# Substitutions in a nanobody against a DUF393 protein

The target is a DUF393 domain-containing protein from Spartinivicinus.

Target sequence: MDKIIIYYDAVCPSCQRDQQWFNHVIDKNKIEWCDINENKEALLKAGINPKEALTSLHIQLADGAIVNDIDAYIALLKLSPWLRVIAWVMNFKMIKHYLHIIYQKSVHERLKKSNRLP

Starting nanobody, numbered sequentially along the chain: QVQLVESGGGLVQAGDSLRLSCAASGRTSSIKAMAWFRQAPGKEREFVAAIRLLNLMKYYADSVRGRFTISKDNAKNTVNLRMNSLKSEDTAIYYCAAIESSDPDEIKRVDAMNYWGQGTQVTVSS

Predicted complex (target, then binder):
Amino acid sequence: MDKIIIYYDAVCPSCQRDQQWFNHVIDKNKIEWCDINENKEALLKAGINPKEALTSLHIQLADGAIVNDIDAYIALLKLSPWLRVIAWVMNFKMIKHYLHIIYQKSVHERLKKSNRLP
Amino acid sequence: QVQLVESGGGLVQAGDSLRLSCAASGRTSSIKAMAWFRQAPGKEREFVAAIRLLNLMKYYADSVRGRFTISKDNAKNTVNLRMNSLKSEDTAIYYCAAIESSDPDEIKRVDAMNYWGQGTQVTVSS
């Protein structure tokens, strides 16, 4: 069975907390974590710019499609029956746009503070 | 039928680097991933690193993470293991293995491998 591949920054503490939370609420058999710091070739093969992988969450769905940013979070939340309602709300255009802005500001501040920009 | 041939083993001092290669021949189209395992004297064979051949996704044992790098030569059915900052604990026979399954849980398991090489000795002196 092909799993959803989640491309994450394994050295980022907030990303590690997100990973732990997702592992707790989503069936671990449906997902696989891929550290972007160790897998530049795999990122390029999937068509993902390694620098963009630092600024937003990227996932590869079982069918091979790449989804990022808020859409990636929505797709992951849909894997839980309890959290699918939240994913449906997040998928509204105006709500998604607002979440995108907040998410990008948060990511930018984390990378700036850690001095880990590519 | 697939044949795996390892090369590059030898004697080195702690802190040195070494590169192992594994060449696959035969009906290699059925292989989904290639891996390195090692067996130290008196211990069971353990996972070291693996790479999926199609998407190039890499897997490492915690004991070697950051020191070893697995890669695939795109022009050949050859997988390389670059071993940096070698320690005496890395002394073992290193085996190349191949698996026809794409299941990430099976790629790290000794009993899931379909093909094995003969092994190459790596000895790290202090």
């Amino acid at each position: 069975m092909d799993k959803i591949i989640i491309y994450y920054d394994a050295v980022c503490p907030s990303c590690q907390r997100d990973q732990q939370w997702f592992n707790h609420v989503i069936d671990k058999n449906k997902i696989e974590w891929c550290d972007i710091n160790e897998n530049k070739e795999a990122l390029l093969k999937a068509g993902i710019n390694p620098k963009e992988a630092l600024t937003s969450l990227h996932i590869q769905l079982a069918d091979g499609a790449i989804v990022n940013d808020i859409d990636a979070y929505i797709a992951l939340l849909k894997l839980s029956p309890w959290l699918r309602v939240i994913a449906w709300v997040m998928n509204f255009k105006m709500i998604k746009h607002y979440l995108h802005i907040i998410y990008q500001k948060s990511v930018h501040e984390r990378l700036k503070k850690s001095n880990r920009l590519p | 039928q697939v044949q795996l041939v390892e090369s590059g083993g030898g004697l080195v001092q702690a802190g040195d680097s070494l590169r192992l290669s594994c060449a696959a021949s035969g009906r290699t189209s059925s292989i989904k991933a290639m891996a390195w395992f090692r067996q130290a004297p008196g211990k069971e064979r353990e996972f070291v690193a693996a790479i999926r051949l199609l998407n190039l996704m890499k897997y490492y044992a915690d004991s070697v993470r950051g020191r070893f790098t697995i890669s695939k030569d795109n022009a050949k059915n050859t997988v390389n293991l670059r071993m940096n900052s070698l320690k005496s604990e890395d002394t073992a026979i290193y085996y190349c293995a191949a698996i026809e399954s794409s299941d990430p849980d099976e790629i790290k398991r000794v009993d899931a491998m379909n093909y094995w090489g003969q092994g190459t000795q790596v000895t790290v002196s202090s």

All structures and effects here are computed predictions, with no experimental confirmation.

## Step 1

True or false: changing nanobody methionine 57 to leucine strengthens predicted binding.

Result: False; predicted binding weakens. Met57, in CDR2, packs against the target's Ile5, Glu32 and Cys34, whereas the variant has no reliable pose. Leucine's forked end may fit this patch less well than flexible methionine.

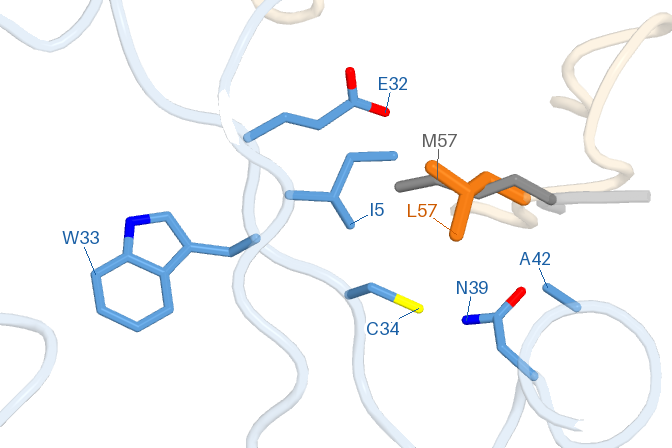
Methionine 57 to leucine near target Ile5, Glu32 and Cys34, with the old side chain gray, the new one orange and target residues blue. The close-ups each come from a single predicted structure, whose polar contacts are dashed; the text counts only contacts that most of the models share.

## Step 2

True or false: the tyrosine 59 to aspartate variant is predicted to bind less tightly than the running best.

Result: False; it is predicted to bind more tightly and becomes the running best. Tyr59, in CDR2, hydrogen-bonds to target Glu32. Asp59 makes no lasting contact, and Met57 also stops packing against Glu32. These losses do not explain the gain.

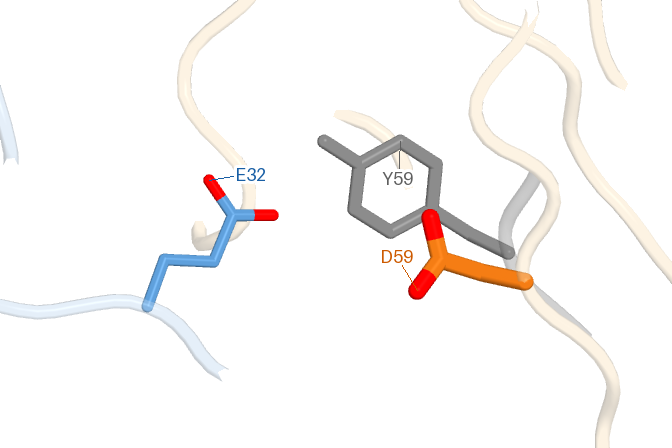
Tyrosine 59 to aspartate near target Glu32.

## Step 3

Is aspartate 59 to tryptophan bad news for predicted binding?

Result: Yes, it is bad news. Trp59 only grazes target Glu32. Leu56 gains packing against target Lys45 and Met57 against Glu32, but CDR3 residues Pro104 and Asp105 both lose target Lys3, which may outweigh those gains.

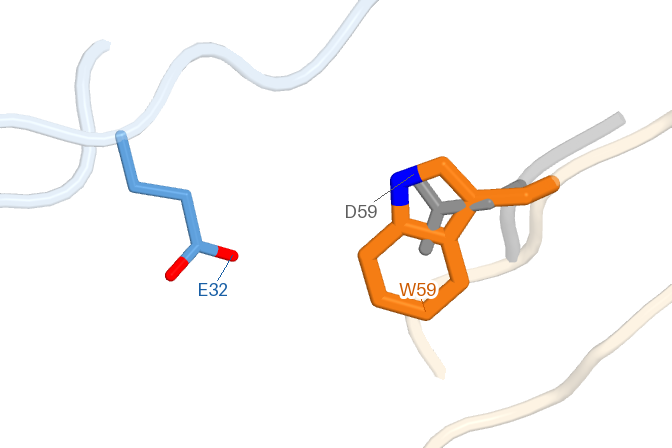
Aspartate 59 to tryptophan near target Glu32.

## Step 4

Is a variant combining arginine 52 to asparagine, leucine 56 to tryptophan, lysine 58 to threonine and proline 104 to lysine predicted to bind worse than the running best?

Result: Yes, far worse, with no credible pose. It removes two salt bridges, from Arg52 to target Glu32 and from Lys58 to target Glu41. It also adds bulk at 56 and a positive charge near target Lys3. No single substitution can be blamed.

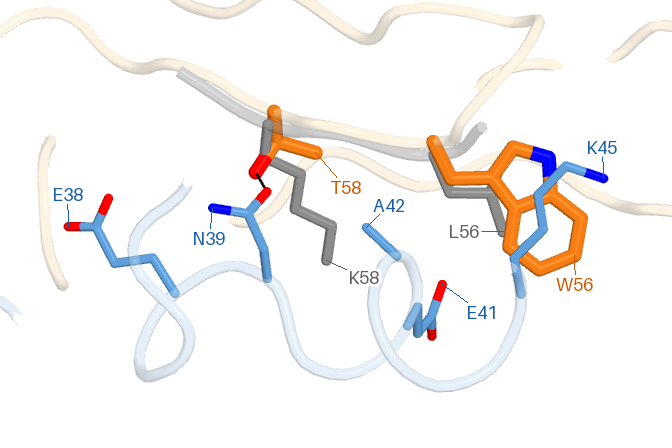
Leucine 56 to tryptophan and lysine 58 to threonine near target Asn39, Glu41 and Ala42.

## Step 5

With Asp59 in place, would I regret ordering methionine 57 to leucine?

Result: Probably; predicted binding worsens. Leu57 keeps target Cys34 but trades Ile5 for Ala42. Both side chains are hydrophobic, so shape, and perhaps reaching Ile5, seems to matter.

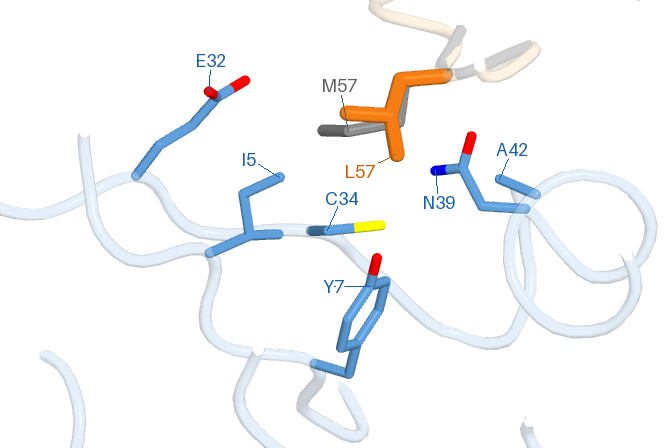
Methionine 57 to leucine near target Ile5, Cys34 and Ala42.

## Step 6

True or false: leucine 54 to serine, serine 101 to threonine, proline 104 to serine and aspartate 105 to glutamate together strengthen predicted binding.

Result: False; predicted binding weakens. Position 54 still brushes target Lys45, and 101 still has no stable contact. Ser104 keeps target Glu32 but loses Lys3, and Glu105 fails to retain the Lys3 salt bridge despite its charge. Losing Lys3 may be the cost, though no substitution is isolated.

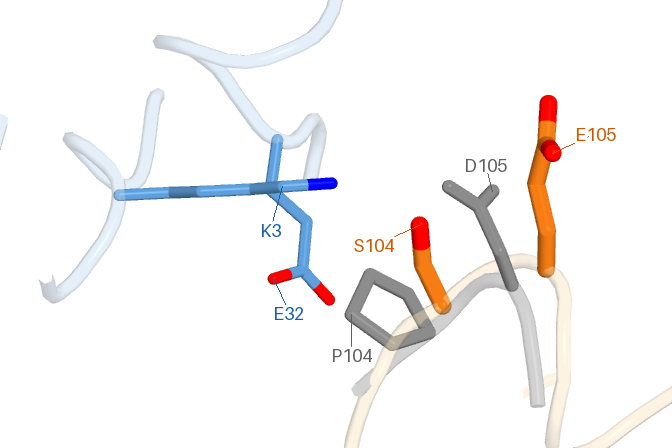
Proline 104 to serine and aspartate 105 to glutamate near target Lys3 and Glu32.

## Step 7

True or false: the aspartate 105 to tryptophan variant is predicted to bind less tightly than the running best.

Result: True, far less tightly. Asp105 forms a salt bridge with target Lys3, which a bulky, neutral ring cannot replace. No dependable pose emerges.

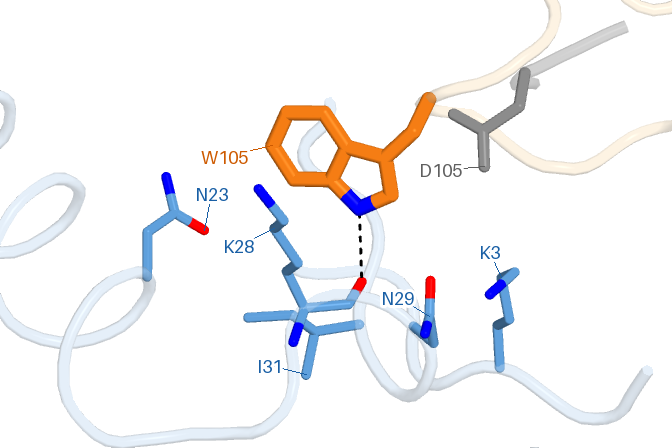
Aspartate 105 to tryptophan near target Lys3.

## Step 8

Is aspartate 103 to leucine bad news for predicted binding?

Result: Yes, very bad news. Asp103 only skims target Lys3, yet the pose becomes uncertain without it. Its charge may help attract that lysine, or it may support the shape of CDR3.

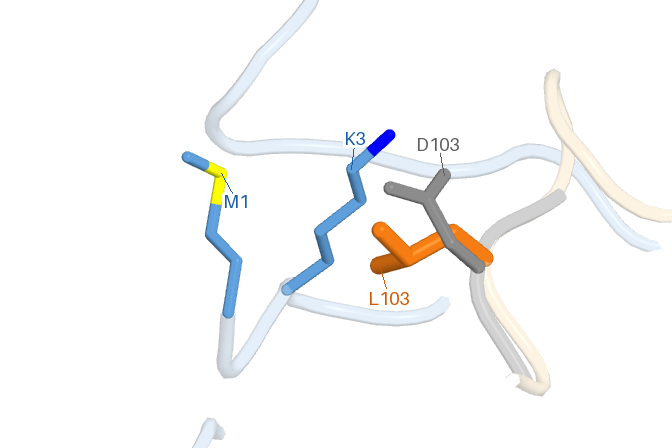
Aspartate 103 to leucine, laid onto the earlier design's pose, near target Met1 and Lys3.

## Step 9

Is the arginine 52 to tryptophan variant predicted to bind worse than the running best?

Result: Yes, much worse, with no trustworthy pose. Tryptophan lacks the positive charge behind the salt bridge from Arg52, in CDR2, to target Glu32. That pairing probably anchors the loop.

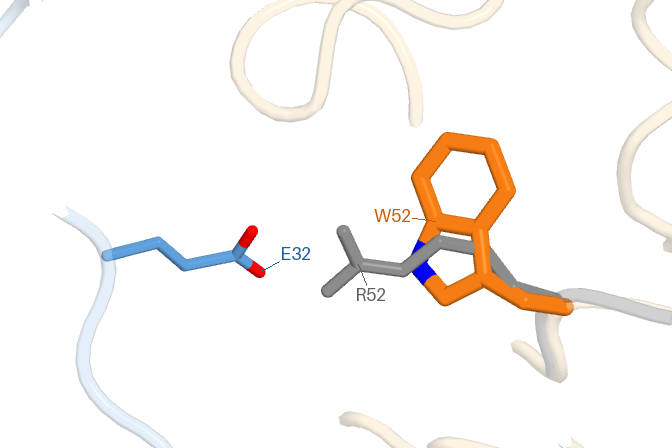
Arginine 52 to tryptophan, laid onto the earlier design's pose, near target Glu32.

## Step 10

Would I regret ordering asparagine 55 to leucine?

Result: Probably; predicted binding falls sharply, and no clear pose remains. Asn55 only lightly contacts target Ile5, Ala42 and Lys45, which hardly explains the drop. Asparagine tolerates unusual backbone angles and may support the CDR2 turn.

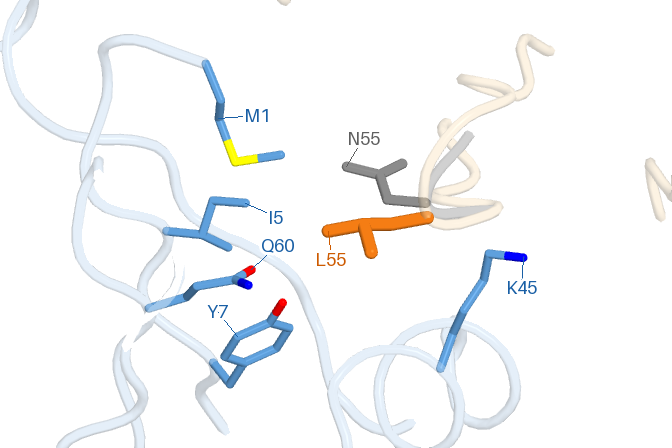
Asparagine 55 to leucine near target Ile5 and Lys45.

## Step 11

True or false: leucine 54 to phenylalanine, methionine 57 to isoleucine, lysine 58 to valine and aspartate 59 to tryptophan together strengthen predicted binding.

Result: True; predicted binding improves, and all four enter the running best. Phe54 packs against target Met1, Ile57 keeps Ile5 and Cys34, and Leu56 gains Lys45. Val58 gives up the salt bridge to target Glu41 but keeps the backbone hydrogen bond to Asn39. Trp59 grazes Glu32, and CDR3 loses its Lys3 contacts, as in step 3. Since Trp59 alone is unfavorable there, something among the other three substitutions apparently compensates.

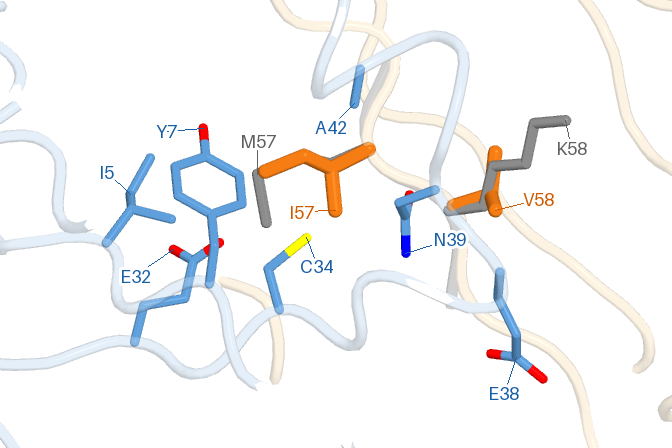
Methionine 57 to isoleucine and lysine 58 to valine near target Ile5, Cys34 and Asn39.

## Step 12

True or false: the tryptophan 59 to histidine variant is predicted to bind less tightly than the running best.

Result: True, much less tightly. His59 hydrogen-bonds to and packs against target Glu32, and Arg52 and Pro104 also gain packing. However, framework Arg65 stops packing against target Glu38. As in step 2, a hydrogen bond from 59 to Glu32 accompanies the poorer design, so more contacts need not help.

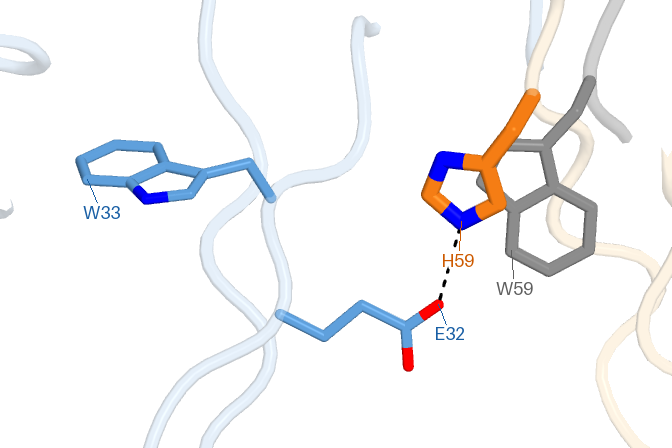
Tryptophan 59 to histidine near target Glu32 and Trp33.

## Step 13

Is phenylalanine 54 to serine bad news for predicted binding?

Result: No, neither good nor bad, and Phe54 stays. Ser54 gives up packing against target Met1 and just brushes Lys45. The ring therefore seems dispensable and is unlikely to explain step 11.

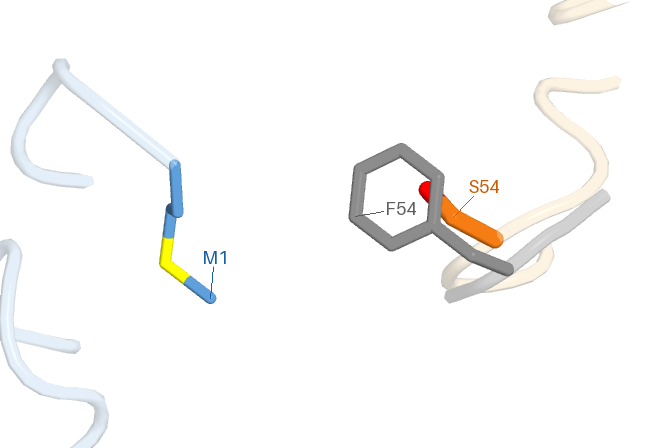
Phenylalanine 54 to serine near target Met1.

## Step 14

Is the leucine 56 to isoleucine variant predicted to bind worse than the running best?

Result: Yes, far worse, and its placement is unreliable. Leu56 lies against Glu41 and Lys45 on a target helix, whose side chains offer nonpolar stems. Isoleucine branches closer to the backbone, which may spoil that fit or strain CDR2.

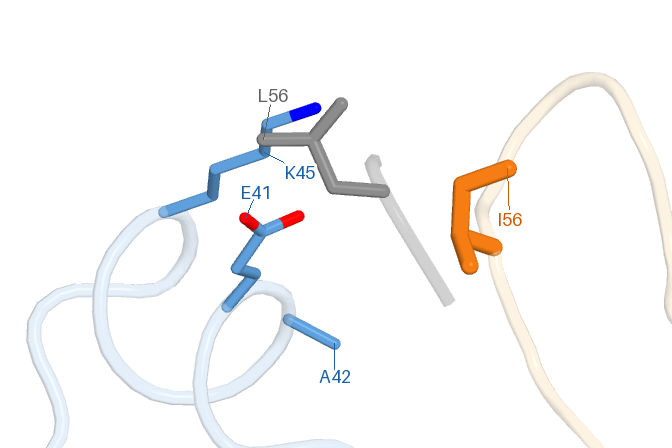
Leucine 56 to isoleucine near target Glu41, Ala42 and Lys45.

## Step 15

Would I regret ordering isoleucine 57 to proline?

Result: Probably; predicted binding drops steeply, with no convincing pose. Ile57 covers Ile5 and Cys34 on the target's strands. Proline reaches less far and constrains the backbone, possibly disturbing the neighboring hydrogen bond from Val58 to target Asn39.

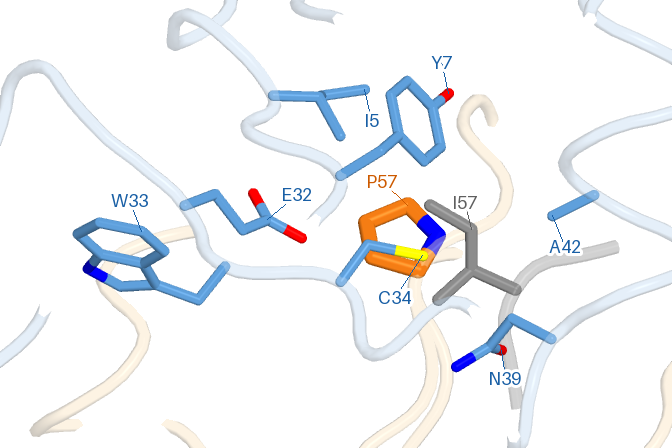
Isoleucine 57 to proline near target Ile5, Cys34 and Asn39.

## Step 16

True or false: valine 58 to asparagine strengthens predicted binding.

Result: False; predicted binding weakens greatly. The backbone hydrogen bond to target Asn39 survives, but Arg65 loses its packing against target Glu38, as in step 12. Asparagine may support the extended backbone less well than valine or lysine.

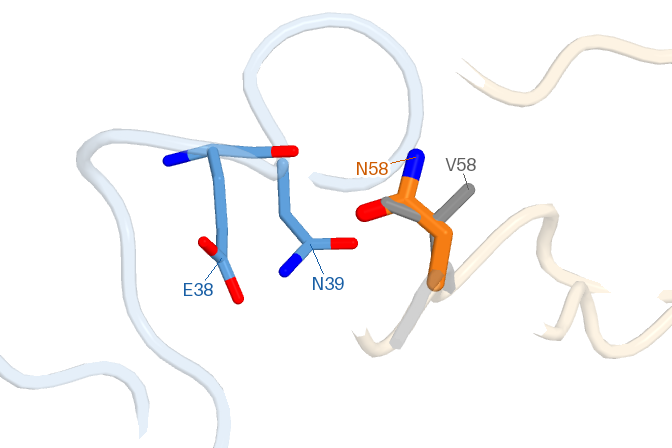
Valine 58 to asparagine near target Glu38 and Asn39.

## Step 17

True or false: the proline 104 to alanine variant is predicted to bind less tightly than the running best.

Result: False; it is predicted to bind more tightly and becomes the running best. Ala104 still packs against target Glu32, and Asp103 gains a salt bridge with target Lys3. Removing proline's ring may free CDR3 to make that pairing.

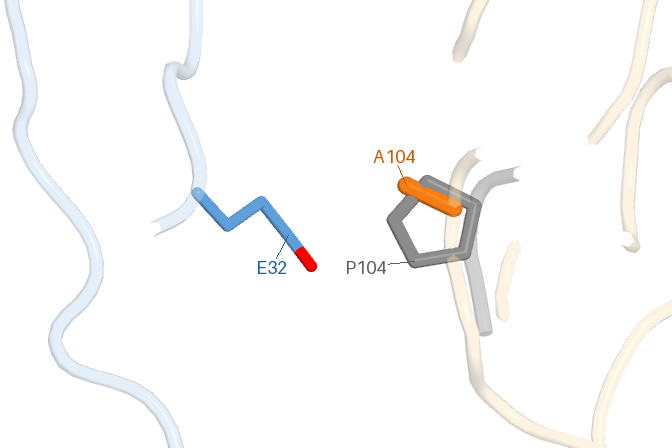
Proline 104 to alanine near target Glu32.

## Step 18

Is asparagine 55 to glutamate bad news for predicted binding?

Result: Yes, very bad news. Glu55 grazes target Ala42 and Lys45 without forming a salt bridge. Phe54 shifts from target Met1 to Lys45, Arg52 loses Met1, and Leu56 loses Lys45. With step 10, this suggests that asparagine maintains the loop's shape.

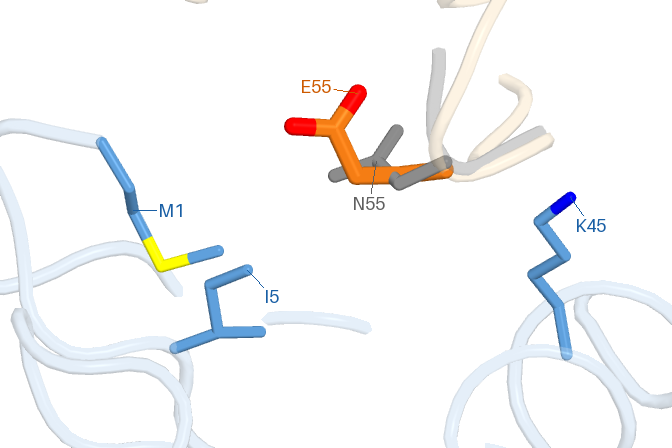
Asparagine 55 to glutamate near target Met1, Ile5 and Lys45.

## The overall best design

The design from step 17 is best: QVQLVESGGGLVQAGDSLRLSCAASGRTSSIKAMAWFRQAPGKEREFVAAIRLFNLIVWYADSVRGRFTISKDNAKNTVNLRMNSLKSEDTAIYYCAAIESSDADEIKRVDAMNYWGQGTQVTVSS

It differs from the start by Phe54, Ile57, Val58, Trp59 and Ala104. Its predicted binding is far better, though the modelled interface is only moderately confident.

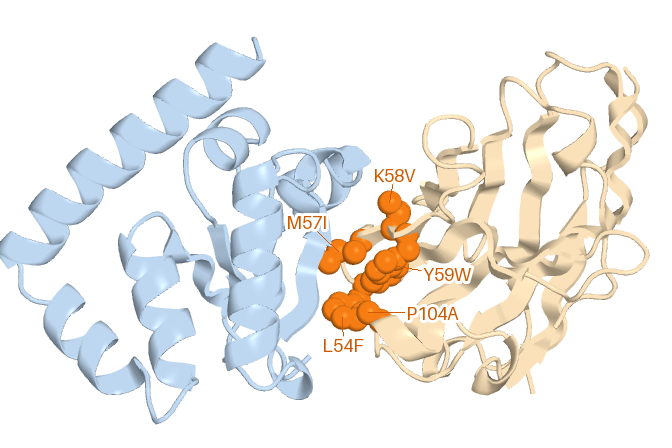
The final complex, with the target pale blue, the nanobody pale orange and side chains that differ from the start as orange spheres.

## What this target wants

The predictions favor a hydrophobic CDR2 patch flanked by charge pairs. Isoleucine or methionine at 57 covers target Ile5 and Cys34, Leu56 rests on target Glu41 and Lys45, and the backbone of Val58 bonds to target Asn39. Arg52 pairs with target Glu32, and a CDR3 aspartate with target Lys3, apparently helped by a small Ala104. Framework Tyr60 and Arg65 hold target Glu38, though neither is varied here.

The predictions also favor keeping Asn55, while position 54 looks tolerant and 59 depends on its neighbors. They disfavor isoleucine at 56, leucine or proline at 57, asparagine at 58, histidine at 59, and hydrophobic replacements for the charges at 52, 103 and 105.